Researcher: The binder covers a surface of a YybH family protein from Alphaproteobacteria where helices, strands and loops bring together aromatic, aliphatic and charged side chains.

The target sequence is: MKKHETVLAASEAFYSALNSVFNKDPNPMSDVWLHSDDVTAMRPNGGREVGWKALWTAWKNVADVFEGGSVEMTERVIVTSGEFAYEIGLEKGTFYPGGKQVEVAHRATNIFRQVDGCWKIIHHHTDKSDGAIAVFESLES

The starting minibinder, 66 residues long, is: SEDDEMLKGPLSKAEAEKAAYLLFLMAFDMLFEIPADDDEANEKAVERIKKLIKRKAKKIDRLAKN

Predicted starting complex, target first:
């Protein structure tokens, strides 16, 4: 296993793993996340998930459903304090849920923890678009 | 199903793009809500979600062509 000795390297590995998920291989996600009951994610649509077991199942399901994708983290700001770090930036990507092409640009926050000299992601949050939600609700009426 | 709501057409380009973005958000929301501890229930839920997502994708395309 390659150690992620810098936060930037761990972030790059996380986004490489995320790209693998959208191309039907969820396994690299297992290498980049801390396997803890305390890891979390916040979905763009307003919910949250707690624990590695739930996240692992979700990443496998995403890989099963999505038919391609590419994502890049841009405009990175990384702040490190001891064994914790946070990263913010803009996630830009193209995805294919059920084969339908979608372009996204989400603000993202990631939190990392250093364990045994290796940085692991412990939190991933992306911003949702309230305007897109309102349009969808309008179409439903 | 309650998720099978009729989109009204025709859709402008901007409306179709927003509908596609909502489909992306819906996919994540549904996939992250599946219980982690029952492999058979998970597989069945994933198959239902795949079909639903493909049906909505086709509807968006149909409504945008006019």
């Amino acid at each position: 296993m390659k150690k992620h000795e810098t936060v930037l390297a761990a972030s790059e590995a996380f986004y490489s793993a995320l790209n693998s998920v959208f191309n039907k291989d969820p396994n690299p996600m297992s290498d980049v996340w801390l396997h803890s009951d305390d890891v979390t994610a916040m979905r763009p649509n307003g919910g949250r998930e707690v624990g590695w077991k739930a996240l692992w199942t979700a990443w496998k399901n995403v890989a099963d459903v999505f038919e391609g994708g590419s994502v890049e983290m841009t405009e990175r700001v990384i702040v490190t304090s001891g064994e914790f770090a946070y990263e913010i930036g803009l996630e830009k990507g193209t995805f294919y849920p059920g084969g339908k092409q979608v372009e996204v640009a989400h603000r993202a926050t990631n939190i990392f923890r250093q364990v045994d000299g290796c940085w692991k992601i412990i939190h991933h949050h992306t911003d949702k678009s309230d305007g897109a939600i309102a349009v969808f609700e309008s179409l439903e009426s | 199903s309650e998720d099978d709501e009729m989109l009204k057409g025709p859709l402008s380009k901007a409306e179709a793009e927003k509908a596609a973005y909502l489909l992306f958000l819906m996919a994540f929301d549904m996939l992250f809500e599946i219980p982690a501890d029952d492999d058979e229930a998970n597989e069945k839920a994933v198959e239902r979600i795949k079909k639903l997502i493909k049906r909505k994708a086709k509807k968006i395309d149909r409504l945008a062509k006019n």

How do they meet?

Modeller: Every structure and binding effect here is computed, not measured. The binder's second helix lays F24, F28, L31 and F32 across a largely hydrophobic patch that includes target F22, W59, V62, F66 and F95. Its third helix runs past target N61, D64, V65 and K100. Each step is compared with the template, the best design so far.

Researcher: What is the expected binding outcome of K18Q?

Modeller: Probably much diminished binding. K18, on the second helix, has no steady contact with the target, yet the glutamine variant cannot be placed with confidence. The contacts don't explain the loss, and the starting design remains the template.

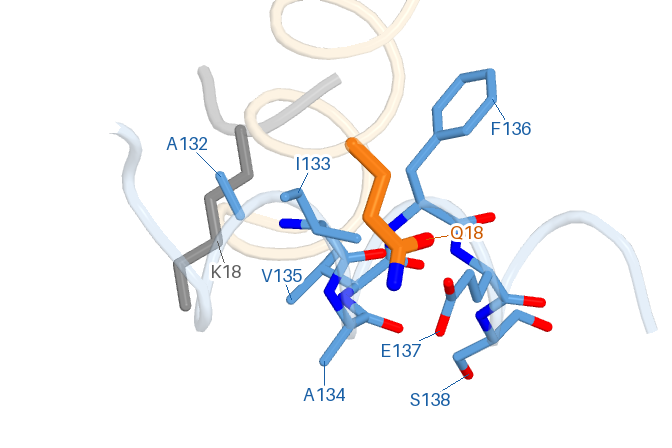
K18Q laid onto the template's pose near target I133, V135 and F136, with the old side chain gray, the new one orange and target residues blue. These views use one predicted model apiece and draw its polar contacts as dashes; the text follows the consensus of the predictions, so the two can differ.

Researcher: True or false: V46H would boost the binder's affinity for the target.

Modeller: False; predicted affinity falls sharply. V46, on the third helix, rests against target N61 and D64, and with histidine no reliable pose emerges. A larger, polar ring may not fit where the compact valine sits.

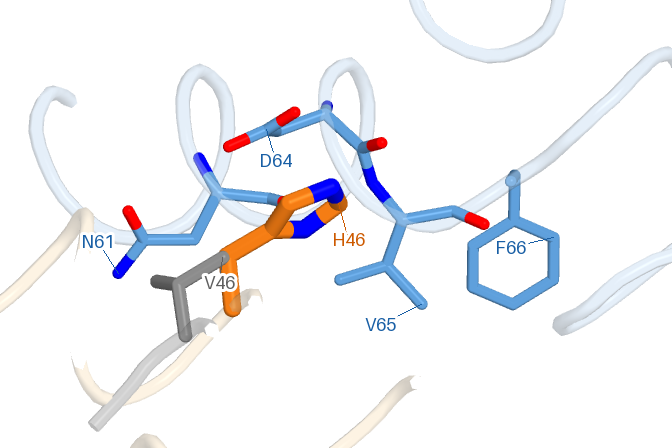
V46H laid onto the template's pose, with target N61, D64, V65 and F66.

Researcher: Is binding better after I34M, or not?

Modeller: Not better; about unchanged in the prediction. The binder's loop residue I34 only grazes target N61, whereas methionine settles against it. Elsewhere, binder F24 loses target V102 and binder K54 loses its salt bridge to target E67, perhaps offsetting the gain. The template keeps isoleucine.

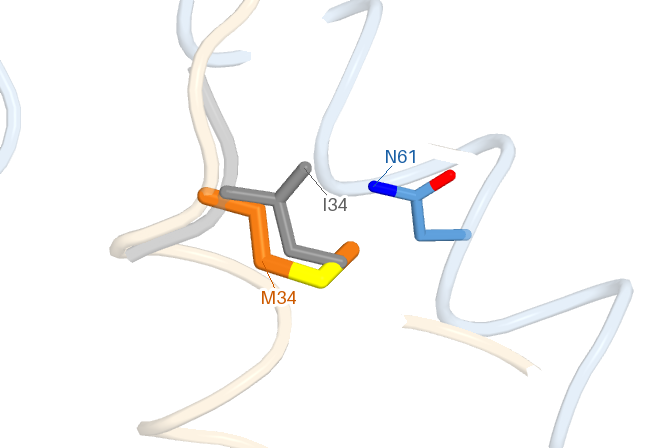
I34M beside target N61.

Researcher: What should we expect from K18M?

Modeller: Probably far weaker binding. As with glutamine, there is no steady contact to lose, yet the pose becomes uncertain. Both replacements are fairly long but neutral, which suggests that lysine's charge matters.

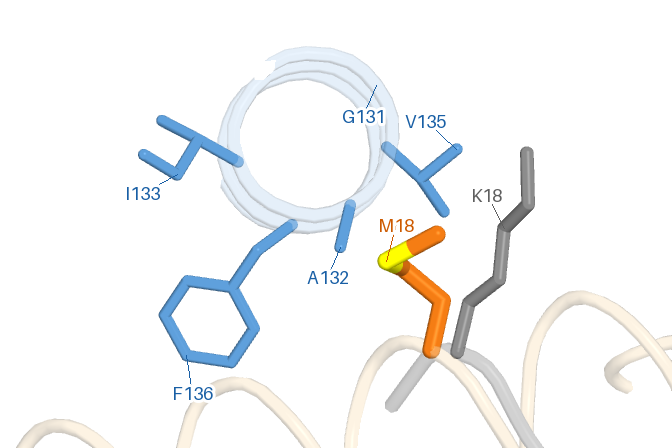
K18M superimposed on the template's pose, near target A132, I133, V135 and F136.

Researcher: True or false: L31Y would raise affinity.

Modeller: False; computed affinity drops steeply. L31, on the second helix, nestles against target N61, V62 and V65, while the tyrosine variant has no dependable placement. The ring and its hydroxyl may be too bulky or too polar for those valines.

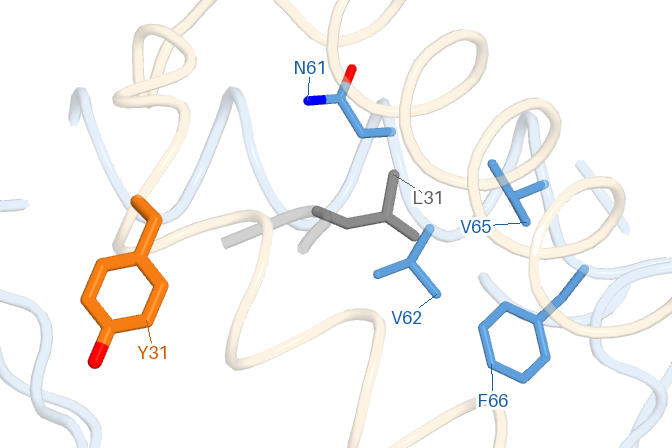
L31Y laid onto the template's pose, with target N61, V62, V65 and F66.

Researcher: Is binding better after L31H?

Modeller: No, it's predicted to be far worse. Leucine's packing again gives way to an uncertain pose. Histidine is smaller than tyrosine, so the shared problem may be a flat, polar side chain at a site suited to a branched hydrocarbon.

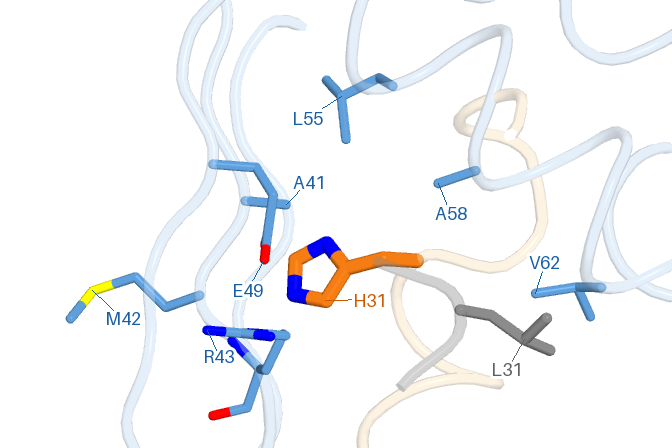
L31H overlaid on the template's pose, with target R43, E49, A58 and V62.

Researcher: What is the likely outcome of K50I?

Modeller: Probably diminished binding. K50, on the third helix, lies along target D64 and V65 and forms a salt bridge with that aspartate. Isoleucine cannot pair with a charge, which may explain the loss, though its pose is too uncertain to show new contacts.

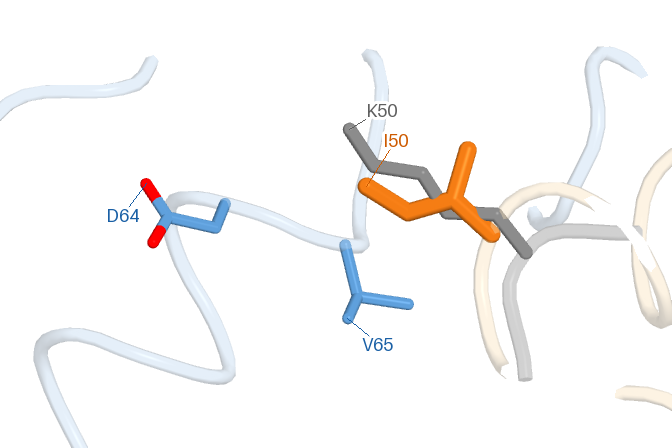
K50I with target D64 and V65.

Researcher: True or false: F28M would strengthen binding.

Modeller: True, predicted affinity rises greatly. At this second-helix position, methionine touches target F22, V62 and F66, just as phenylalanine does. Binder A57 also gains target G98, while the salt bridge from binder K54 to target E67 goes. With the same partners at the mutated site, I infer that a flexible chain fits among them better than a rigid ring. F28M joins the template.

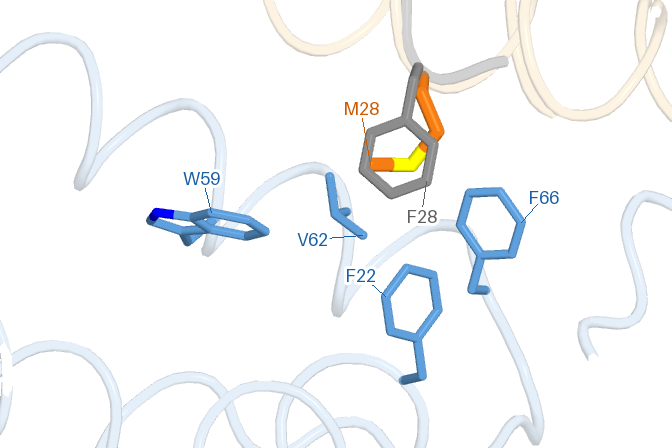
F28M among target F22, W59, V62 and F66.

Researcher: On that template, is binding better after F24V, or not?

Modeller: It's modelled as far worse. F24, on the second helix, spans target F22, F66, F95 and V104. Valine keeps target F66 and F95 and picks up P97, but loses F22 and V104. The whole binder shifts, gaining some contacts and losing others, including binder L25 against target P44. Valine seems too small to fill the ring's place.

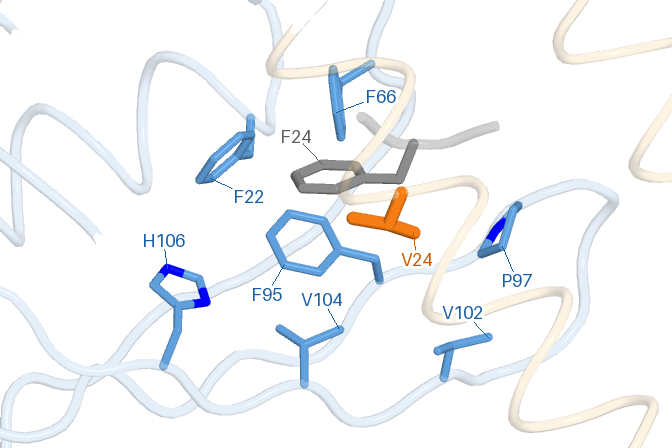
F24V with target F22, F66, F95, P97 and V104.

Researcher: What is the expected outcome of L31E?

Modeller: Probably greatly diminished binding. In this template, L31 contacts target F66 as well as N61, V62 and V65, and glutamate leaves no trustworthy pose. Burying a charge there is likely costly. Like tyrosine and histidine, it brings polar atoms to a mostly greasy site.

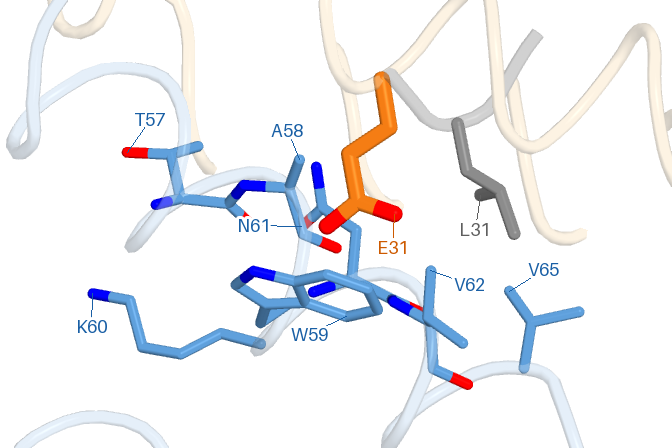
L31E laid onto the template's pose, near target A58, N61, V62 and V65.

Researcher: True or false: I60L would boost affinity.

Modeller: False; modelled affinity goes down. Both side chains only brush target K100 from the third helix. Binder A20 loses its contact with that lysine, while binder L22 gains target F136. These small changes don't clearly account for the decline.

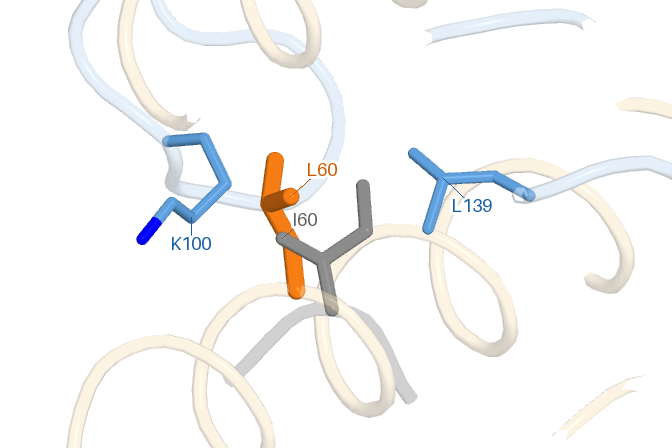
I60L with target K100 and L139.

Researcher: Does N42Q make binding better?

Modeller: No, the prediction is worse. N42, on the third helix, hydrogen-bonds to target N61. Glutamine keeps that bond and adds packing, and binder E47 no longer sits near the like charge of target D64. Those changes look favorable, so the contacts leave this result unexplained.

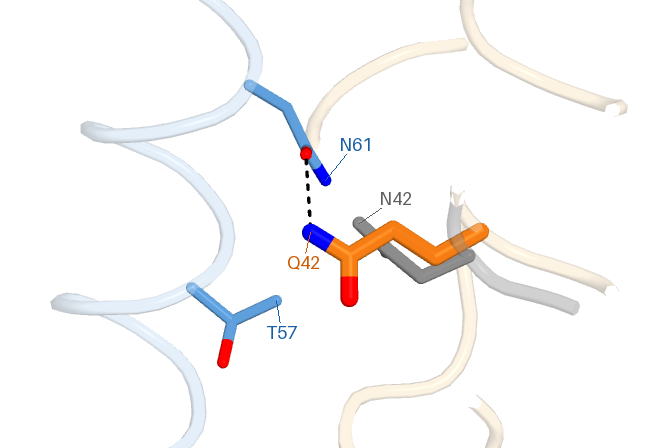
N42Q with target T57 and N61.

Researcher: And what is expected of N42L?

Modeller: Probably weaker binding. Leucine gives up the hydrogen bond to target N61 and leans on target T57. Binder K18 and L22 gain target V135 and F136 respectively, while binder K50 stops packing against target D64. Since glutamine also falls short, asparagine's short reach may matter along with its polarity.

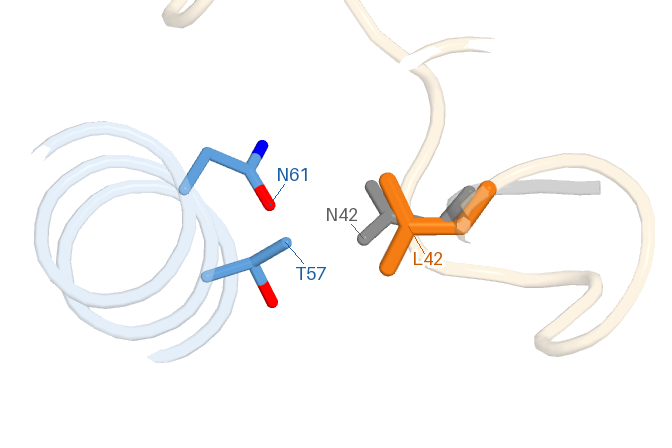
N42L beside target T57 and N61.

Researcher: True or false: D3L would increase affinity.

Modeller: True, computed affinity goes up. This position is on the binder's first helix, where neither residue makes steady contact with the target, so the interface offers no explanation. An effect on the binder's own fold or net charge is possible. The template now carries D3L and F28M.

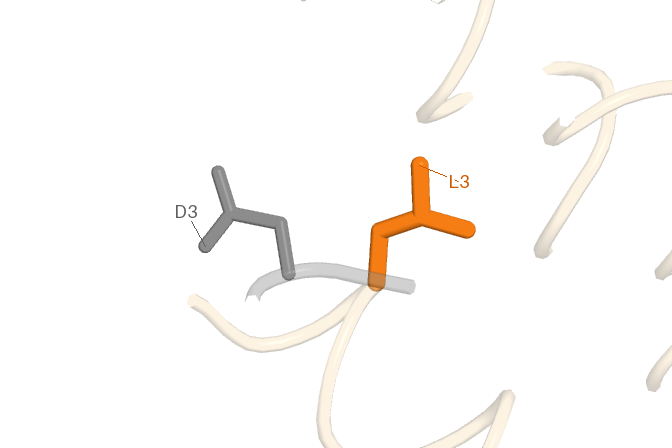
D3L with the old binder laid onto the new pose and no target residue close enough to draw.

Researcher: Is binding better after I34A, or not?

Modeller: Better, yes, in the prediction. Alanine, like isoleucine, only skims target N61, but binder A20 and F24 both gain contact with target V102. Methionine's extra packing here brings no net benefit, so a small loop residue may help indirectly, by letting the second helix settle. I34A is carried forward too.

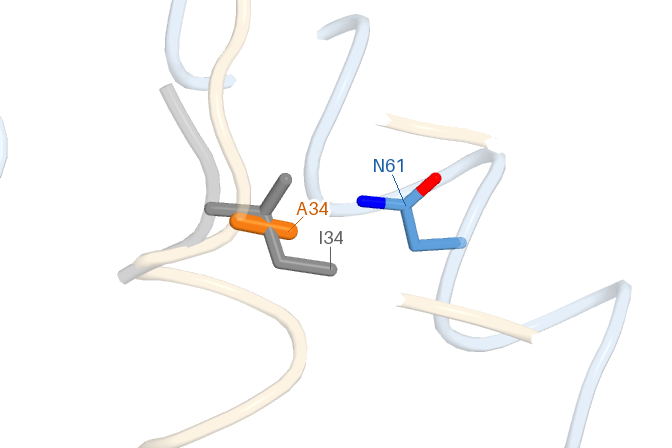
I34A beside target N61.

Researcher: What is the expected binding outcome of K18R?

Modeller: Probably unchanged binding. Arginine forms a salt bridge with target D130, where lysine has no steady partner, but it brings no clear advantage and the template keeps lysine. Set against glutamine and methionine on the starting design, this step supports the inference that positive charge is what counts here.

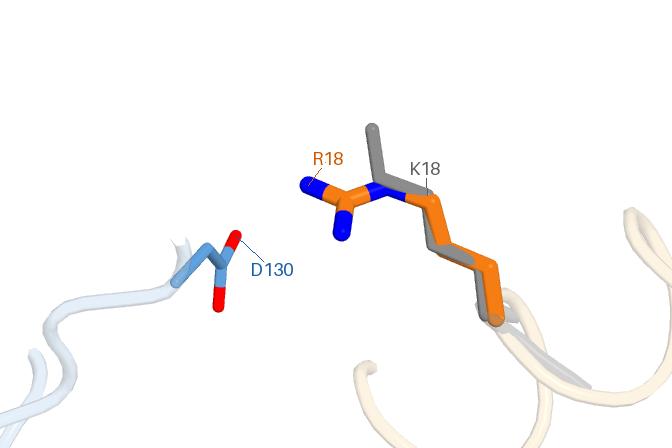
K18R with target D130.

Researcher: True or false: L25V would improve affinity.

Modeller: False; predicted affinity stays about level. L25, on the second helix, lies against target loop residues P44 and N45. Valine reaches only N45, and binder A20 and F24 lose target V102. Those contacts seem dispensable here, which cautions against crediting them for the gain from I34A. Leucine stays.

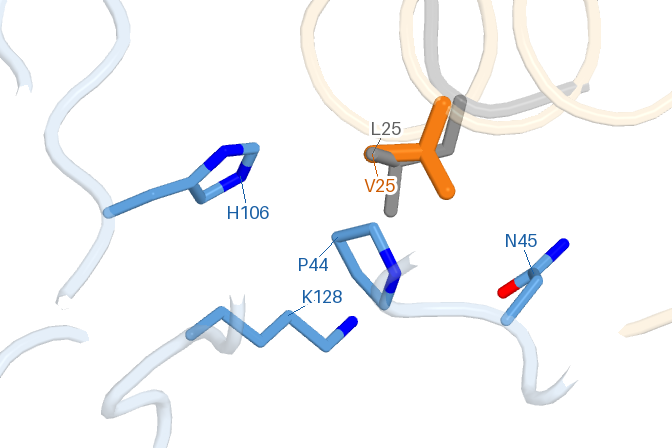
L25V with target P44, N45, H106 and K128.

Researcher: Is binding better after I60A?

Modeller: No, it's computed to be far worse. In the current template I60 presses against target K100, and alanine makes no steady contact. Since leucine also does worse, isoleucine's shape as well as its bulk may matter, either against the lysine's hydrocarbon stem or within the binder itself.

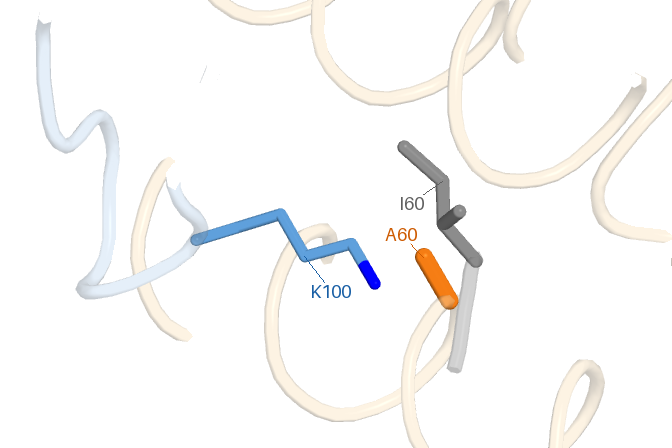
I60A with target K100.

Researcher: What outcome is expected for L25F?

Modeller: Probably diminished binding. Phenylalanine keeps target P44, reaches target V104 and H106, and trades packing against target N45 for a backbone hydrogen bond. Its neighbors rearrange: among other changes, binder A20 and F24 lose target V102, and binder F24 replaces L23 against target P97. With valine tolerated here, the ring may be crowding the site. The mutation is not kept.

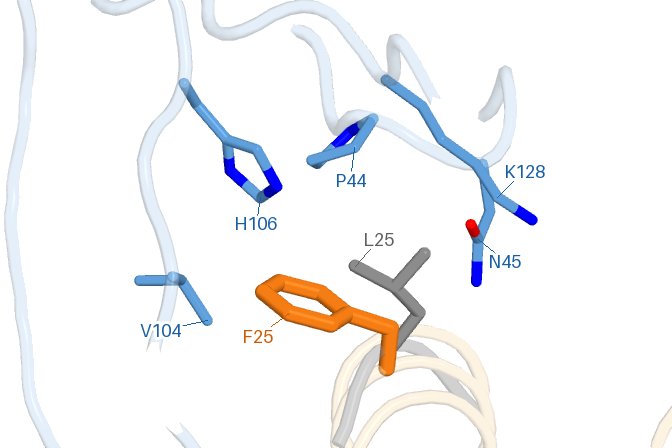
L25F with target P44, N45, V104 and H106.

Researcher: Which design comes out best overall?

Modeller: The one carrying the mutations D3L, F28M and I34A. It is predicted to bind far better than the start, and its interface is modelled with confidence.

Its sequence is: SELDEMLKGPLSKAEAEKAAYLLFLMAMDMLFEAPADDDEANEKAVERIKKLIKRKAKKIDRLAKN

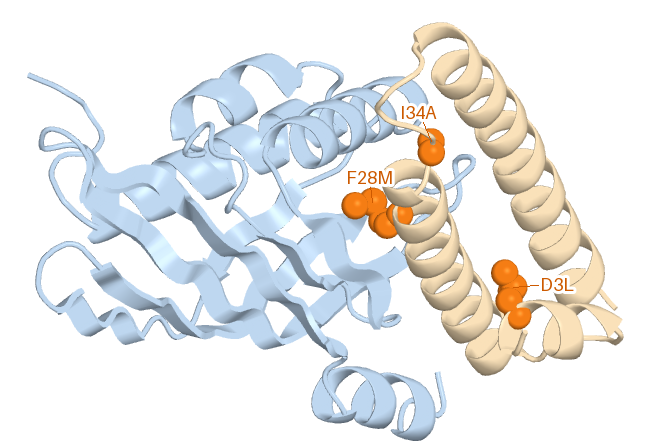
The whole final complex, with the target pale blue, the binder pale orange and the side chains changed by D3L, F28M and I34A as orange spheres.

Researcher: So what does this target want from a binder?

Modeller: The predictions favor a second helix with closely fitted hydrophobic side chains: a large aromatic at 24 against target F22, F66, F95 and V104, a flexible methionine at 28 among target F22, V62 and F66, and leucine at 31 beside target V62 and V65. Binder Y21, D29 and F32 also engage target H106, R43 and W59 respectively, though no step tests them.

Around that core, they favor asparagine at 42 for target N61, compact valine at 46, lysine at 50 for target D64, and isoleucine at 60 by target K100. Binder positions with little direct contact count too, with a preference for positive charge at 18, alanine at 34 and leucine at 3. Position 25 accepts leucine or valine.

They argue against polar rings or a negative charge at 31, histidine at 46, phenylalanine at 25, shrinking 24 or 60, and neutralizing 18 or 50. An added contact alone does not reliably improve predicted binding, so choose each side chain for its fit in shape and charge.